Antibody Fv variants against 30S ribosomal protein S3

The target is 30S ribosomal protein S3: MDYFIVFVTTVTGLYFHWWLYVRIKRWMDRDLALSLAGQDQARRDYMLERLDEARRQGVKRRDLPRWLERTAADYPAS

The starting Fv, with each chain numbered sequentially: VH: QVQLVQSGAEVKKPGASVKVSCKAFGYTFTKPYIHWVRQAPGQGLEWVGWIYIKHGSARYAQKFQGRVTMTRDTSISTAYMELSRLRSDDTAVYYCARAAANSPTILDSWGQGTMVTVSS VL: DIQMTQSPSSVSASVGDRVTIACQASQYILYFLNWYQQRPGKAPQLLIYAASRLQSGVPSRFSGSGSGTDFTLTINSLQPEDFATYYCQQTYQSPYTFGGGTKLEIK

Here is the predicted structure of the unmutated complex.
Amino acid sequence: MDYFIVFVTTVTGLYFHWWLYVRIKRWMDRDLALSLAGQDQARRDYMLERLDEARRQGVKRRDLPRWLERTAADYPAS
Amino acid sequence: QVQLVQSGAEVKKPGASVKVSCKAFGYTFTKPYIHWVRQAPGQGLEWVGWIYIKHGSARYAQKFQGRVTMTRDTSISTAYMELSRLRSDDTAVYYCARAAANSPTILDSWGQGTMVTVSS
Amino acid sequence: DIQMTQSPSSVSASVGDRVTIACQASQYILYFLNWYQQRPGKAPQLLIYAASRLQSGVPSRFSGSGSGTDFTLTINSLQPEDFATYYCQQTYQSPYTFGGGTKLEIK
């Protein structure tokens, strides 16, 4: 009884923290892509599409900042 | 099923301009990028530039900057490439290619090509 | 600009052979590489994207591998319709340059 409650609470807390960590990382990557795009809506669309492509292709998160900076240069603000 | 149909072959003199059209059929546009790629006779593929149809924004390879203009008319689902101040070394087949819906750079549909011949 | 070097420039092979085509980038491009097939007199057609992912409708005898700077296209058990020119294209940064092509000829 008490052991079951402790187990369920522990697993739920670990899952929530893991879920929150993943969500925060995704938001940070999106914010980086948009910050590099600036205010040009077409450039913003391009940067988000390239970020989604990188995620689908399995680009490691450690490589994303450098790649996003170079990607922003492909579509300079007009 | 996506189909890109390009305008017919053109013969031009040096110094003239050419405008190639590329009409898209059989799909609903969401985020279309149209790329233009050329191929001189017996040579490889050379990227010219691309246009984002939704906003009409275009970017060109440095080699063509100042000579090429890419536009579109969304009411008839048609993209255009205009190349000015033609030279004999601009003789090539010009292809339009559509980027996949989930990527701006994966060219999954190509037009049939438009031969542009520049001769005196 | 990123230079894409293909080798060999041409290769002769027989139906049923296994062929490997190489593509090398002048800088790292992660997995941002596409392969195209161009049959004589036709427009190019996408075979492989993201270095190794097979486009819908492409036979499984085609495969791609590599990352970083060195990439390969492999065709297992060649068929008569596979005799064409093959191009790689990097999609890492603009301009999205192509390799010089590899012509695959019968015999």
């Amino acid at each position: 009884m008490d052991y079951f409650i402790v187990f369920v609470t522990t697993v739920t807390g670990l899952y929530f923290h893991w879920w929150l960590y993943v969500r925060i990382k995704r938001w940070m990557d999106r914010d980086l892509a948009l910050s590099l795009a600036g205010q040009d809506q077409a450039r913003r669309d391009y940067m988000l599409e390239r970020l989604d492509e990188a995620r689908r292709q399995g680009v490691k998160r450690r490589d994303l900042p450098r790649w996003l900076e170079r990607t922003a240069a492909d579509y300079p603000a007009s | 099923q996506v189909q890109l149909v390009q305008s017919g072959a053109e013969v031009k003199k040096p110094g003239a301009s050419v405008k190639v059209s590329c009409k898209a059929f059989g799909y609903t546009f969401t985020k279309p990028y149209i790329h233009w790629v050329r191929q001189a006779p017996g040579q490889g593929l050379e990227w010219v530039g691309w246009i984002y149809i939704k906003h009409g924004s275009a970017r060109y390879a440095q080699k063509f900057q100042g000579r090429v203009t890419m536009t579109r008319d969304t009411s008839i689902s048609t993209a255009y490439m205009e190349l000015s101040r033609l030279r004999s070394d601009d003789t090539a087949v010009y292809y339009c290619a559509r980027a996949a819906a989930n990527s701006p750079t994966i060219l999954d549909s190509w037009g049939q090509g438009t031969m542009v011949t520049v001769s005196s | 600009d990123i230079q894409m070097t293909q080798s060999p420039s041409s290769v002769s092979a027989s139906v049923g052979d296994r062929v490997t085509i190489a593509c090398q980038a002048s800088q790292y491009i992660l997995y941002f590489l596409n392969w195209y097939q161009q049959r004589p007199g036709k427009a190019p057609q996408l075979l492989i994207y993201a270095a190794s992912r097979l486009q819908s409708g492409v036979p499984s005898r085609f495969s791609g591998s590599g990352s970083g700077t060195d990439f390969t296209l492999t065709i297992n058990s060649l068929q008569p319709e596979d005799f064409a020119t093959y191009y790689c294209q990097q999609t890492y940064q603009s301009p999205y340059t192509f390799g010089g092509g590899t012509k695959l000829e019968i015999k």

All structures and substitution effects here are computed predictions, not measurements.

1. Heavy T105W replaces a CDR-H3 threonine that hydrogen-bonds to target R50 and E53. The substitution is predicted to be damaging, and the starting Fv remains the baseline. The tryptophan cannot be placed reliably in the modelled complex, so there are no new contacts to interpret. A plausible reading is that an indole is too large for a spot so close to two charged target side chains.

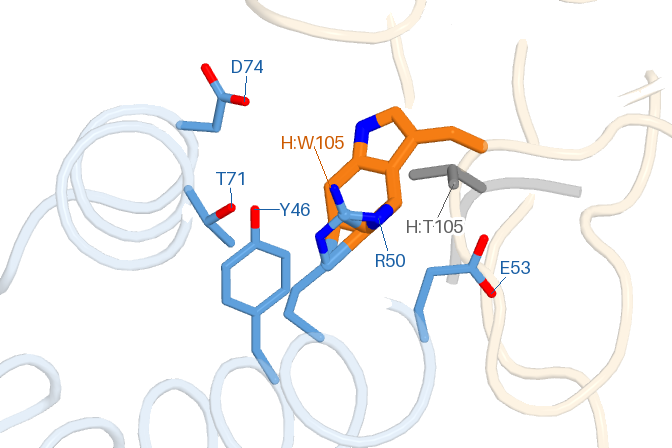
Heavy T105W beside target Y46, R50, E53, T71 and D74, with the old side chain in gray, the new one in orange and target residues in blue. Here and below, any dashes link polar atoms that lie close in one sampled model; only those that persist from model to model count as bonds in the text.

2. Light R53N changes a CDR-L2 arginine that only grazes target R56 and Q57. This is predicted to be tolerated, and with no clear gain the baseline keeps its arginine. The asparagine makes no consistent contact with the target. Elsewhere, heavy R59 comes to rest against target D74, while the backbone of heavy N102 loses its hydrogen bond to target R56. The arginine probably contributes little in this particular pose, and the two other shifts may offset each other.

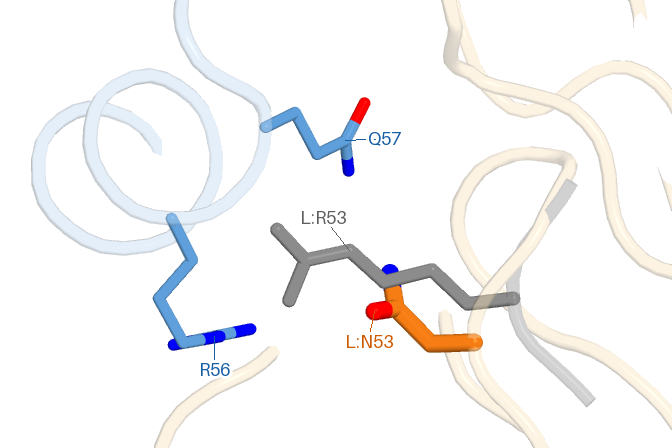
Light R53N with target R56 and Q57.

3. Heavy Y52Q alters a CDR-H2 tyrosine that lies against target A42 and D45 and hydrogen-bonds to the latter. The design is predicted to be strongly advantageous and becomes the baseline. Glutamine keeps the contact with target A42 and hydrogen-bonds to its backbone, giving up the bond to D45.

Other loops adjust too. Heavy S103 switches its hydrogen bond from target E53 to R56, heavy T105 settles against target R50, and the backbone of light Y92 gains a hydrogen bond to target W67. The slimmer, more flexible amide may fit this helix better than a ring and let the whole Fv seat more comfortably.

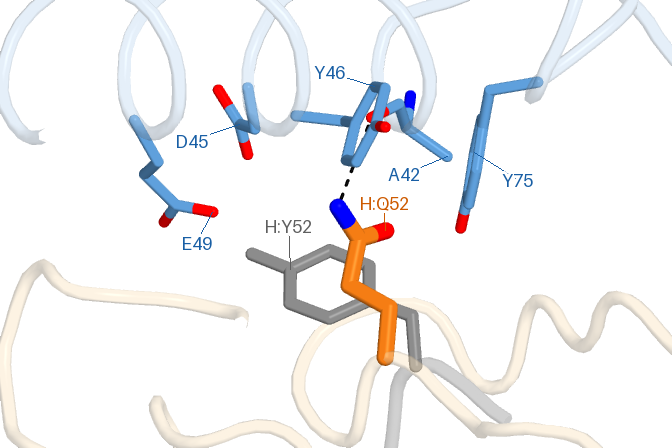
Heavy Y52Q among target A42, D45, Y46, E49 and Y75.

4. Light Y92R replaces a CDR-L3 tyrosine that packs against target W67 and R70, with backbone hydrogen bonds to target R50 and W67. The predicted effect is severely damaging, so the baseline stands. The arginine still touches target R70, but this brings two positive charges together, and the W67 packing and both backbone bonds disappear. Heavy S103, heavy T105 and light L30 also lose interactions with target R56, R50 and D63, respectively. Charge repulsion likely compounds the loss of the aromatic ring.

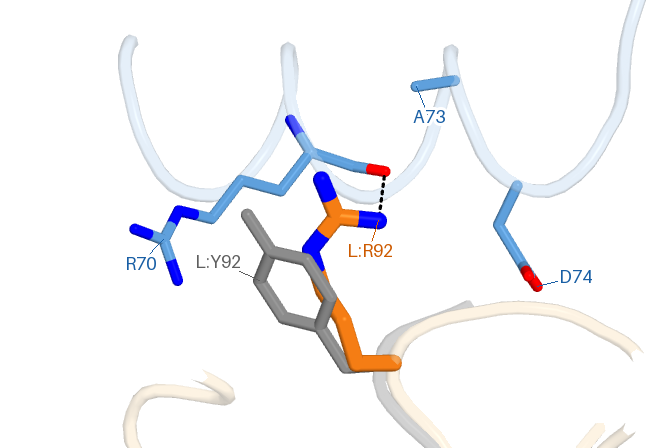
Light Y92R near target R70, A73 and D74, with the old binder superimposed on the new pose.

5. Heavy N102W changes a CDR-H3 asparagine whose backbone hydrogen-bonds to target R56. It is predicted to be damaging and is not carried forward. The tryptophan leans on target R56, but the backbone bond is gone, and heavy S103 moves its hydrogen bond from target R56 back to E53. An indole next to an arginine can be favorable, yet here it seems not to repay the disturbance to the loop. Even a contact made through the backbone can depend on the side chain attached to it.

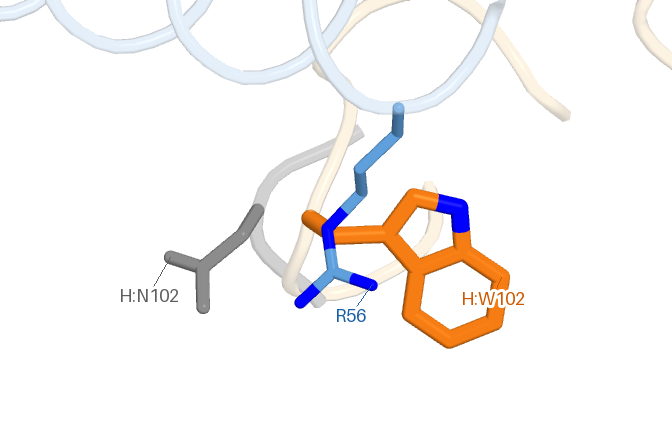
Heavy N102W next to target R56.

6. Heavy Q52W exchanges the glutamine that touches target A42 and bonds to its backbone. Relative to the baseline, this is predicted to be damaging, and glutamine stays. Tryptophan reaches more of the target, covering A42, D45, Y46 and Y75, but does not make the backbone bond.

Its neighbors also rearrange. Heavy H55 loses its contact with target Q41 and its hydrogen bond to D45, heavy W50 shifts from target Y75 to P76, and heavy R59 gains bonds to the backbone of target A73 and D74. Since both tyrosine and tryptophan rank below glutamine, a bulky ring probably suits this site less well than an amide that can reach the target backbone.

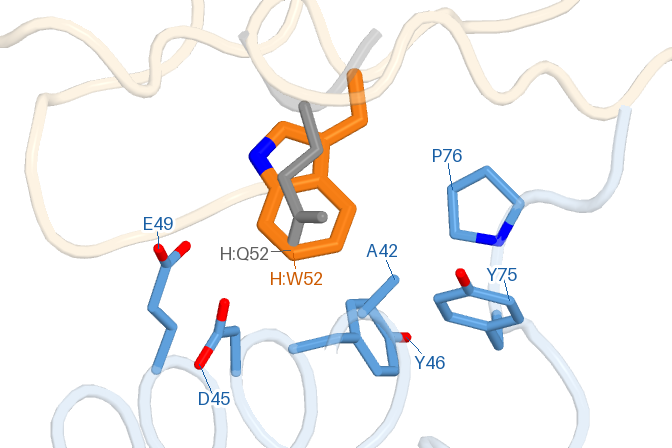
Heavy Q52W among target A42, D45, Y46, E49, Y75 and P76.

7. Heavy S103P replaces a CDR-H3 serine that sits against target E53 and hydrogen-bonds to R56. Proline is predicted to be damaging here, leaving the baseline unchanged. It preserves the contact with target E53 but has no hydroxyl to offer R56, and the backbone bond from light Y92 to target W67 is lost as well. Proline also restricts backbone geometry, so the cost may come from a stiffer loop as much as from the missing polar group.

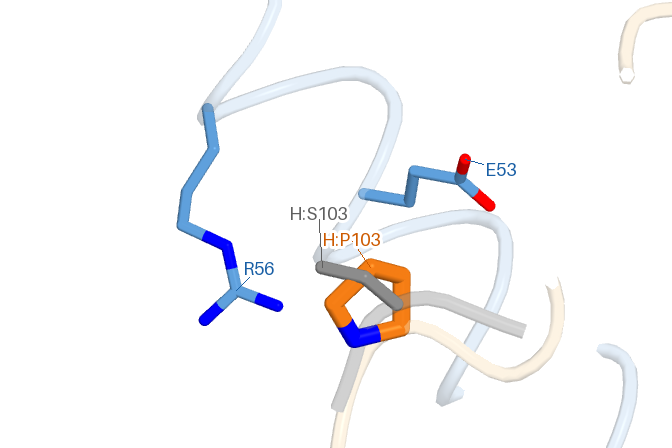
Heavy S103P with target E53 and R56.

8. Light Q93S shortens a CDR-L3 glutamine that hydrogen-bonds to target R70. This substitution is predicted to be advantageous and joins heavy Y52Q in the baseline. Serine keeps a hydrogen bond to target R70 and now packs against it too, although light F32 loses its contact with target Q57. The shorter side chain may let the arginine lie closer to the loop, while having less flexibility to give up on binding.

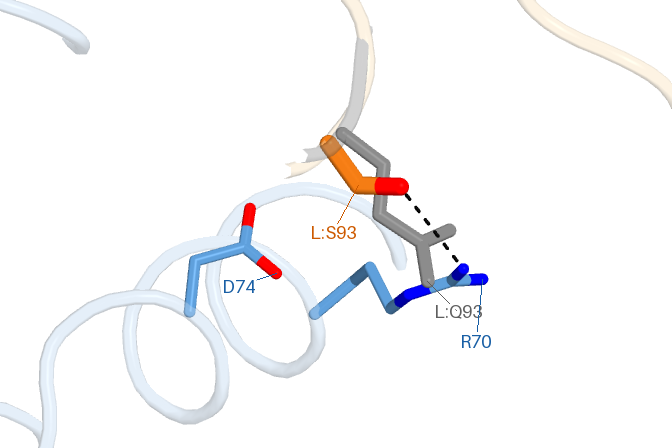
Light Q93S beside target R70 and D74.

9. Heavy H55N changes a CDR-H2 histidine that rests on target Q41 and A42 and hydrogen-bonds to D45. The prediction is that this is damaging, so histidine is retained. Of those three target contacts, asparagine keeps only A42. An amide can sometimes stand in for a histidine's polar atoms, but here it apparently lacks the reach and ring surface to engage Q41 and D45 on the target helix.

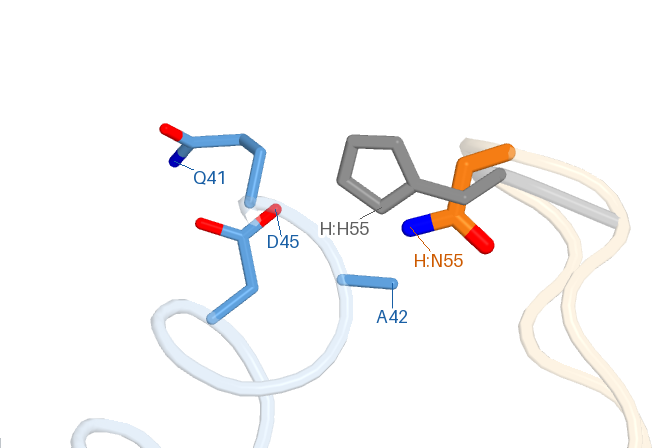
Heavy H55N with target Q41, A42 and D45.

10. Light R53L replaces the CDR-L2 arginine, which in the current baseline hydrogen-bonds to the backbone of target R56 and Q57 and lies against Q57. The design is predicted to be strongly damaging and is set aside. Leucine finds no lasting contact with the target, and its side chain cannot form hydrogen bonds.

Asparagine also loses contact in design 2, yet is tolerated. The difference may be that the arginine is only marginally engaged in that earlier baseline, or that this site accepts a polar residue more readily than a hydrophobic one. Because both the background and the replacement differ, the two explanations cannot be separated.

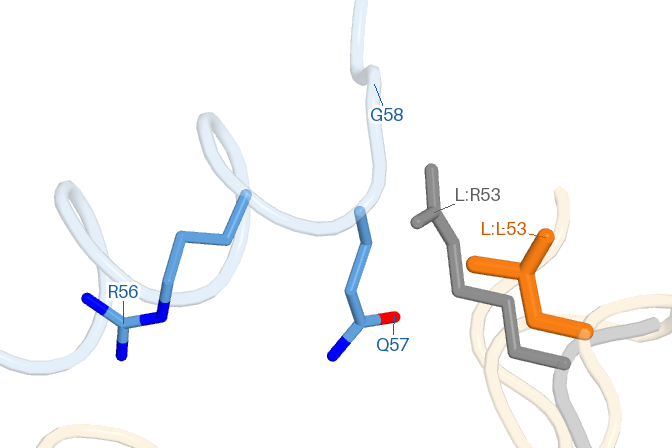
Light R53L near target R56, Q57 and G58.

11. Light Y92V puts a small branched side chain in place of the tyrosine that contacts target W67 and R70 and bonds through its backbone to target R50 and W67. Valine is predicted to be damaging, and the baseline holds. It retains both packing contacts and the bond to target R50, but not the bond to W67.

The backbone of light Y28 gains a bond to target R70, and CDR-H3 shifts: heavy S103 trades its bond to target R56 for one to E53, heavy P104 trades target E53 for Y46, and heavy T105 stops packing against target R50. Hydrophobic contact alone seems insufficient, perhaps because the tyrosine ring also helps set the position of the loops.

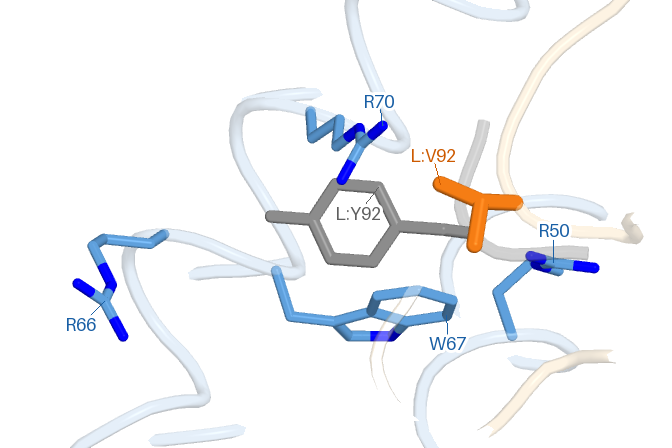
Light Y92V among target R50, R66, W67 and R70.

12. Heavy I106E introduces a carboxylate at a CDR-H3 position where isoleucine makes only glancing contact with target E53 and Q57. The change is predicted to be damaging, so isoleucine stays. Glutamate gains a hydrogen bond to target Q57 but sits close to the negatively charged target E53. Heavy S103 again switches its bond from target R56 to E53. Repulsion between the two acids probably outweighs the added hydrogen bond.

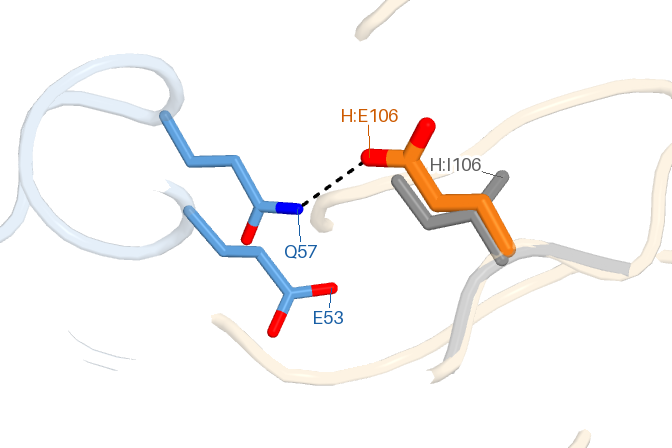
Heavy I106E beside target E53 and Q57.

13. Light Y92Q swaps in a neutral amide for the tyrosine that lies against target W67 and R70 and makes backbone bonds to target R50 and W67. This design is predicted to be damaging and is not kept. Glutamine preserves the R50 bond and the R70 contact, and it hydrogen-bonds to target W67, but the packing and backbone bond to that tryptophan are lost.

Contacts around target E53 reshuffle too, with heavy S103 and P104 no longer packing against it and light F32 doing so instead. All three replacements of light Y92 lose the backbone bond to target W67, which suggests that the ring helps hold the geometry for it.

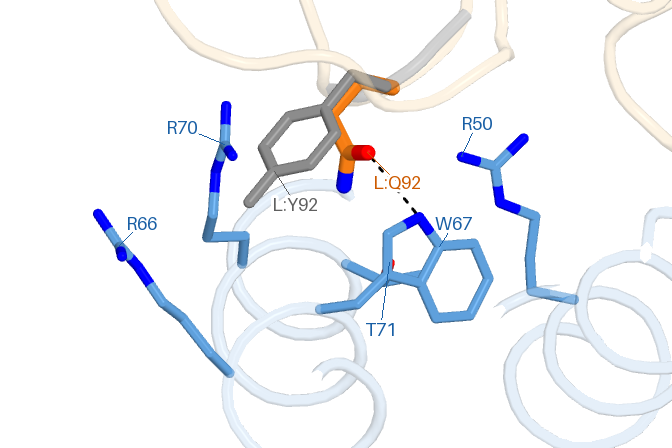
Light Y92Q with target R50, R66, W67, R70 and T71.

14. Heavy T105G removes the side chain of the threonine that hydrogen-bonds to target R50 and E53 and packs against R50. Glycine is predicted to be tolerated, ranking about level with the baseline, which keeps threonine. The glycine backbone bonds to target E53, light F32 regains its contact with target Q57, and heavy P104 loses its contact with target E53. The new interactions may compensate for those removed. Taken with design 1, this suggests that staying small matters more here than having a hydroxyl.

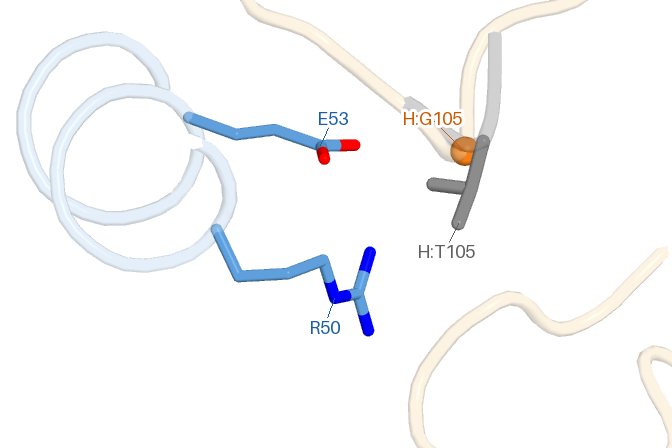
Heavy T105G next to target R50 and E53.

15. Light Y31N replaces a CDR-L1 tyrosine that just brushes target loop residues G58 and V59. The substitution is predicted to be advantageous and enters the baseline. Asparagine packs against target Q57 and hydrogen-bonds to both its side chain and its backbone. Light F32 also returns to target Q57, and heavy T105 adds a backbone bond to target E53.

The likely gain is that a compact amide makes specific polar contacts where the ring was doing little. Heavy S103 loses its bond to target R56 here, as it does in several damaging designs, so that loss alone is a poor explanation for their outcomes.

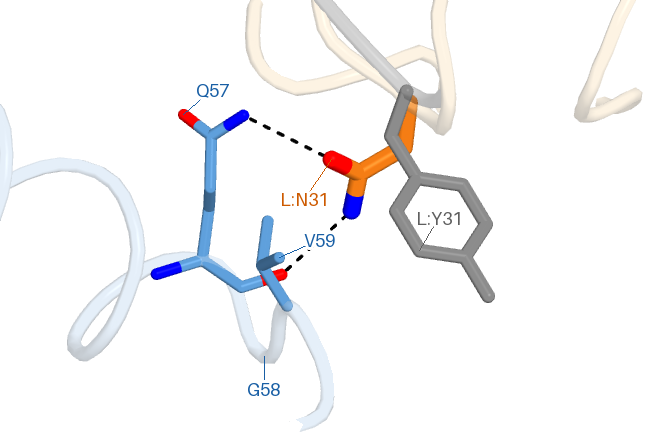
Light Y31N beside target Q57, G58 and V59.

The best design overall carries heavy Y52Q, light Q93S and light Y31N. It ranks far above the starting Fv, and its interface is predicted with confidence.

Its sequence is: VH: QVQLVQSGAEVKKPGASVKVSCKAFGYTFTKPYIHWVRQAPGQGLEWVGWIQIKHGSARYAQKFQGRVTMTRDTSISTAYMELSRLRSDDTAVYYCARAAANSPTILDSWGQGTMVTVSS VL: DIQMTQSPSSVSASVGDRVTIACQASQYILNFLNWYQQRPGKAPQLLIYAASRLQSGVPSRFSGSGSGTDFTLTINSLQPEDFATYYCQQTYSSPYTFGGGTKLEIK

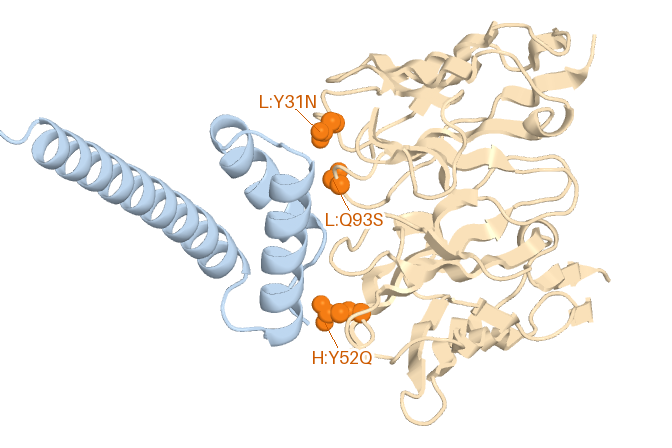
The whole final complex, with the target in pale blue, the binder in pale orange and the side chains that differ from the start as orange spheres.

On the heavy chain, the predictions favor glutamine at 52, where it bonds to the backbone of target A42, and histidine at 55, where it spans target Q41, A42 and D45. Around them, heavy K54 and K31 form salt bridges with target D45 and E49, while heavy Y33, W50 and R59 together cover target Y46, Y75 and P76. These surrounding positions are not varied, so their importance is inferred from contacts alone. In CDR-H3, which faces target R50, E53 and R56, compact residues are favored: asparagine at 102, serine at 103, and threonine or glycine at 105.

On the light chain, the predictions favor tyrosine at 92 against target W67 and a small polar serine at 93 against target R70. Target Q57 is best served by asparagine at light 31 and arginine at light 53, with the unvaried light F32 packing alongside.

The predictions argue against placing like charges together, as with arginine at light 92 or glutamate at heavy 106. They also disfavor tryptophan at heavy 52, 102 or 105, proline at heavy 103 and leucine at light 53. In these models, all three gains come from smaller, neutral polar side chains that form a hydrogen bond while packing closely, whereas shrinking the well-engaged rings at heavy 55 and light 92 carries a cost.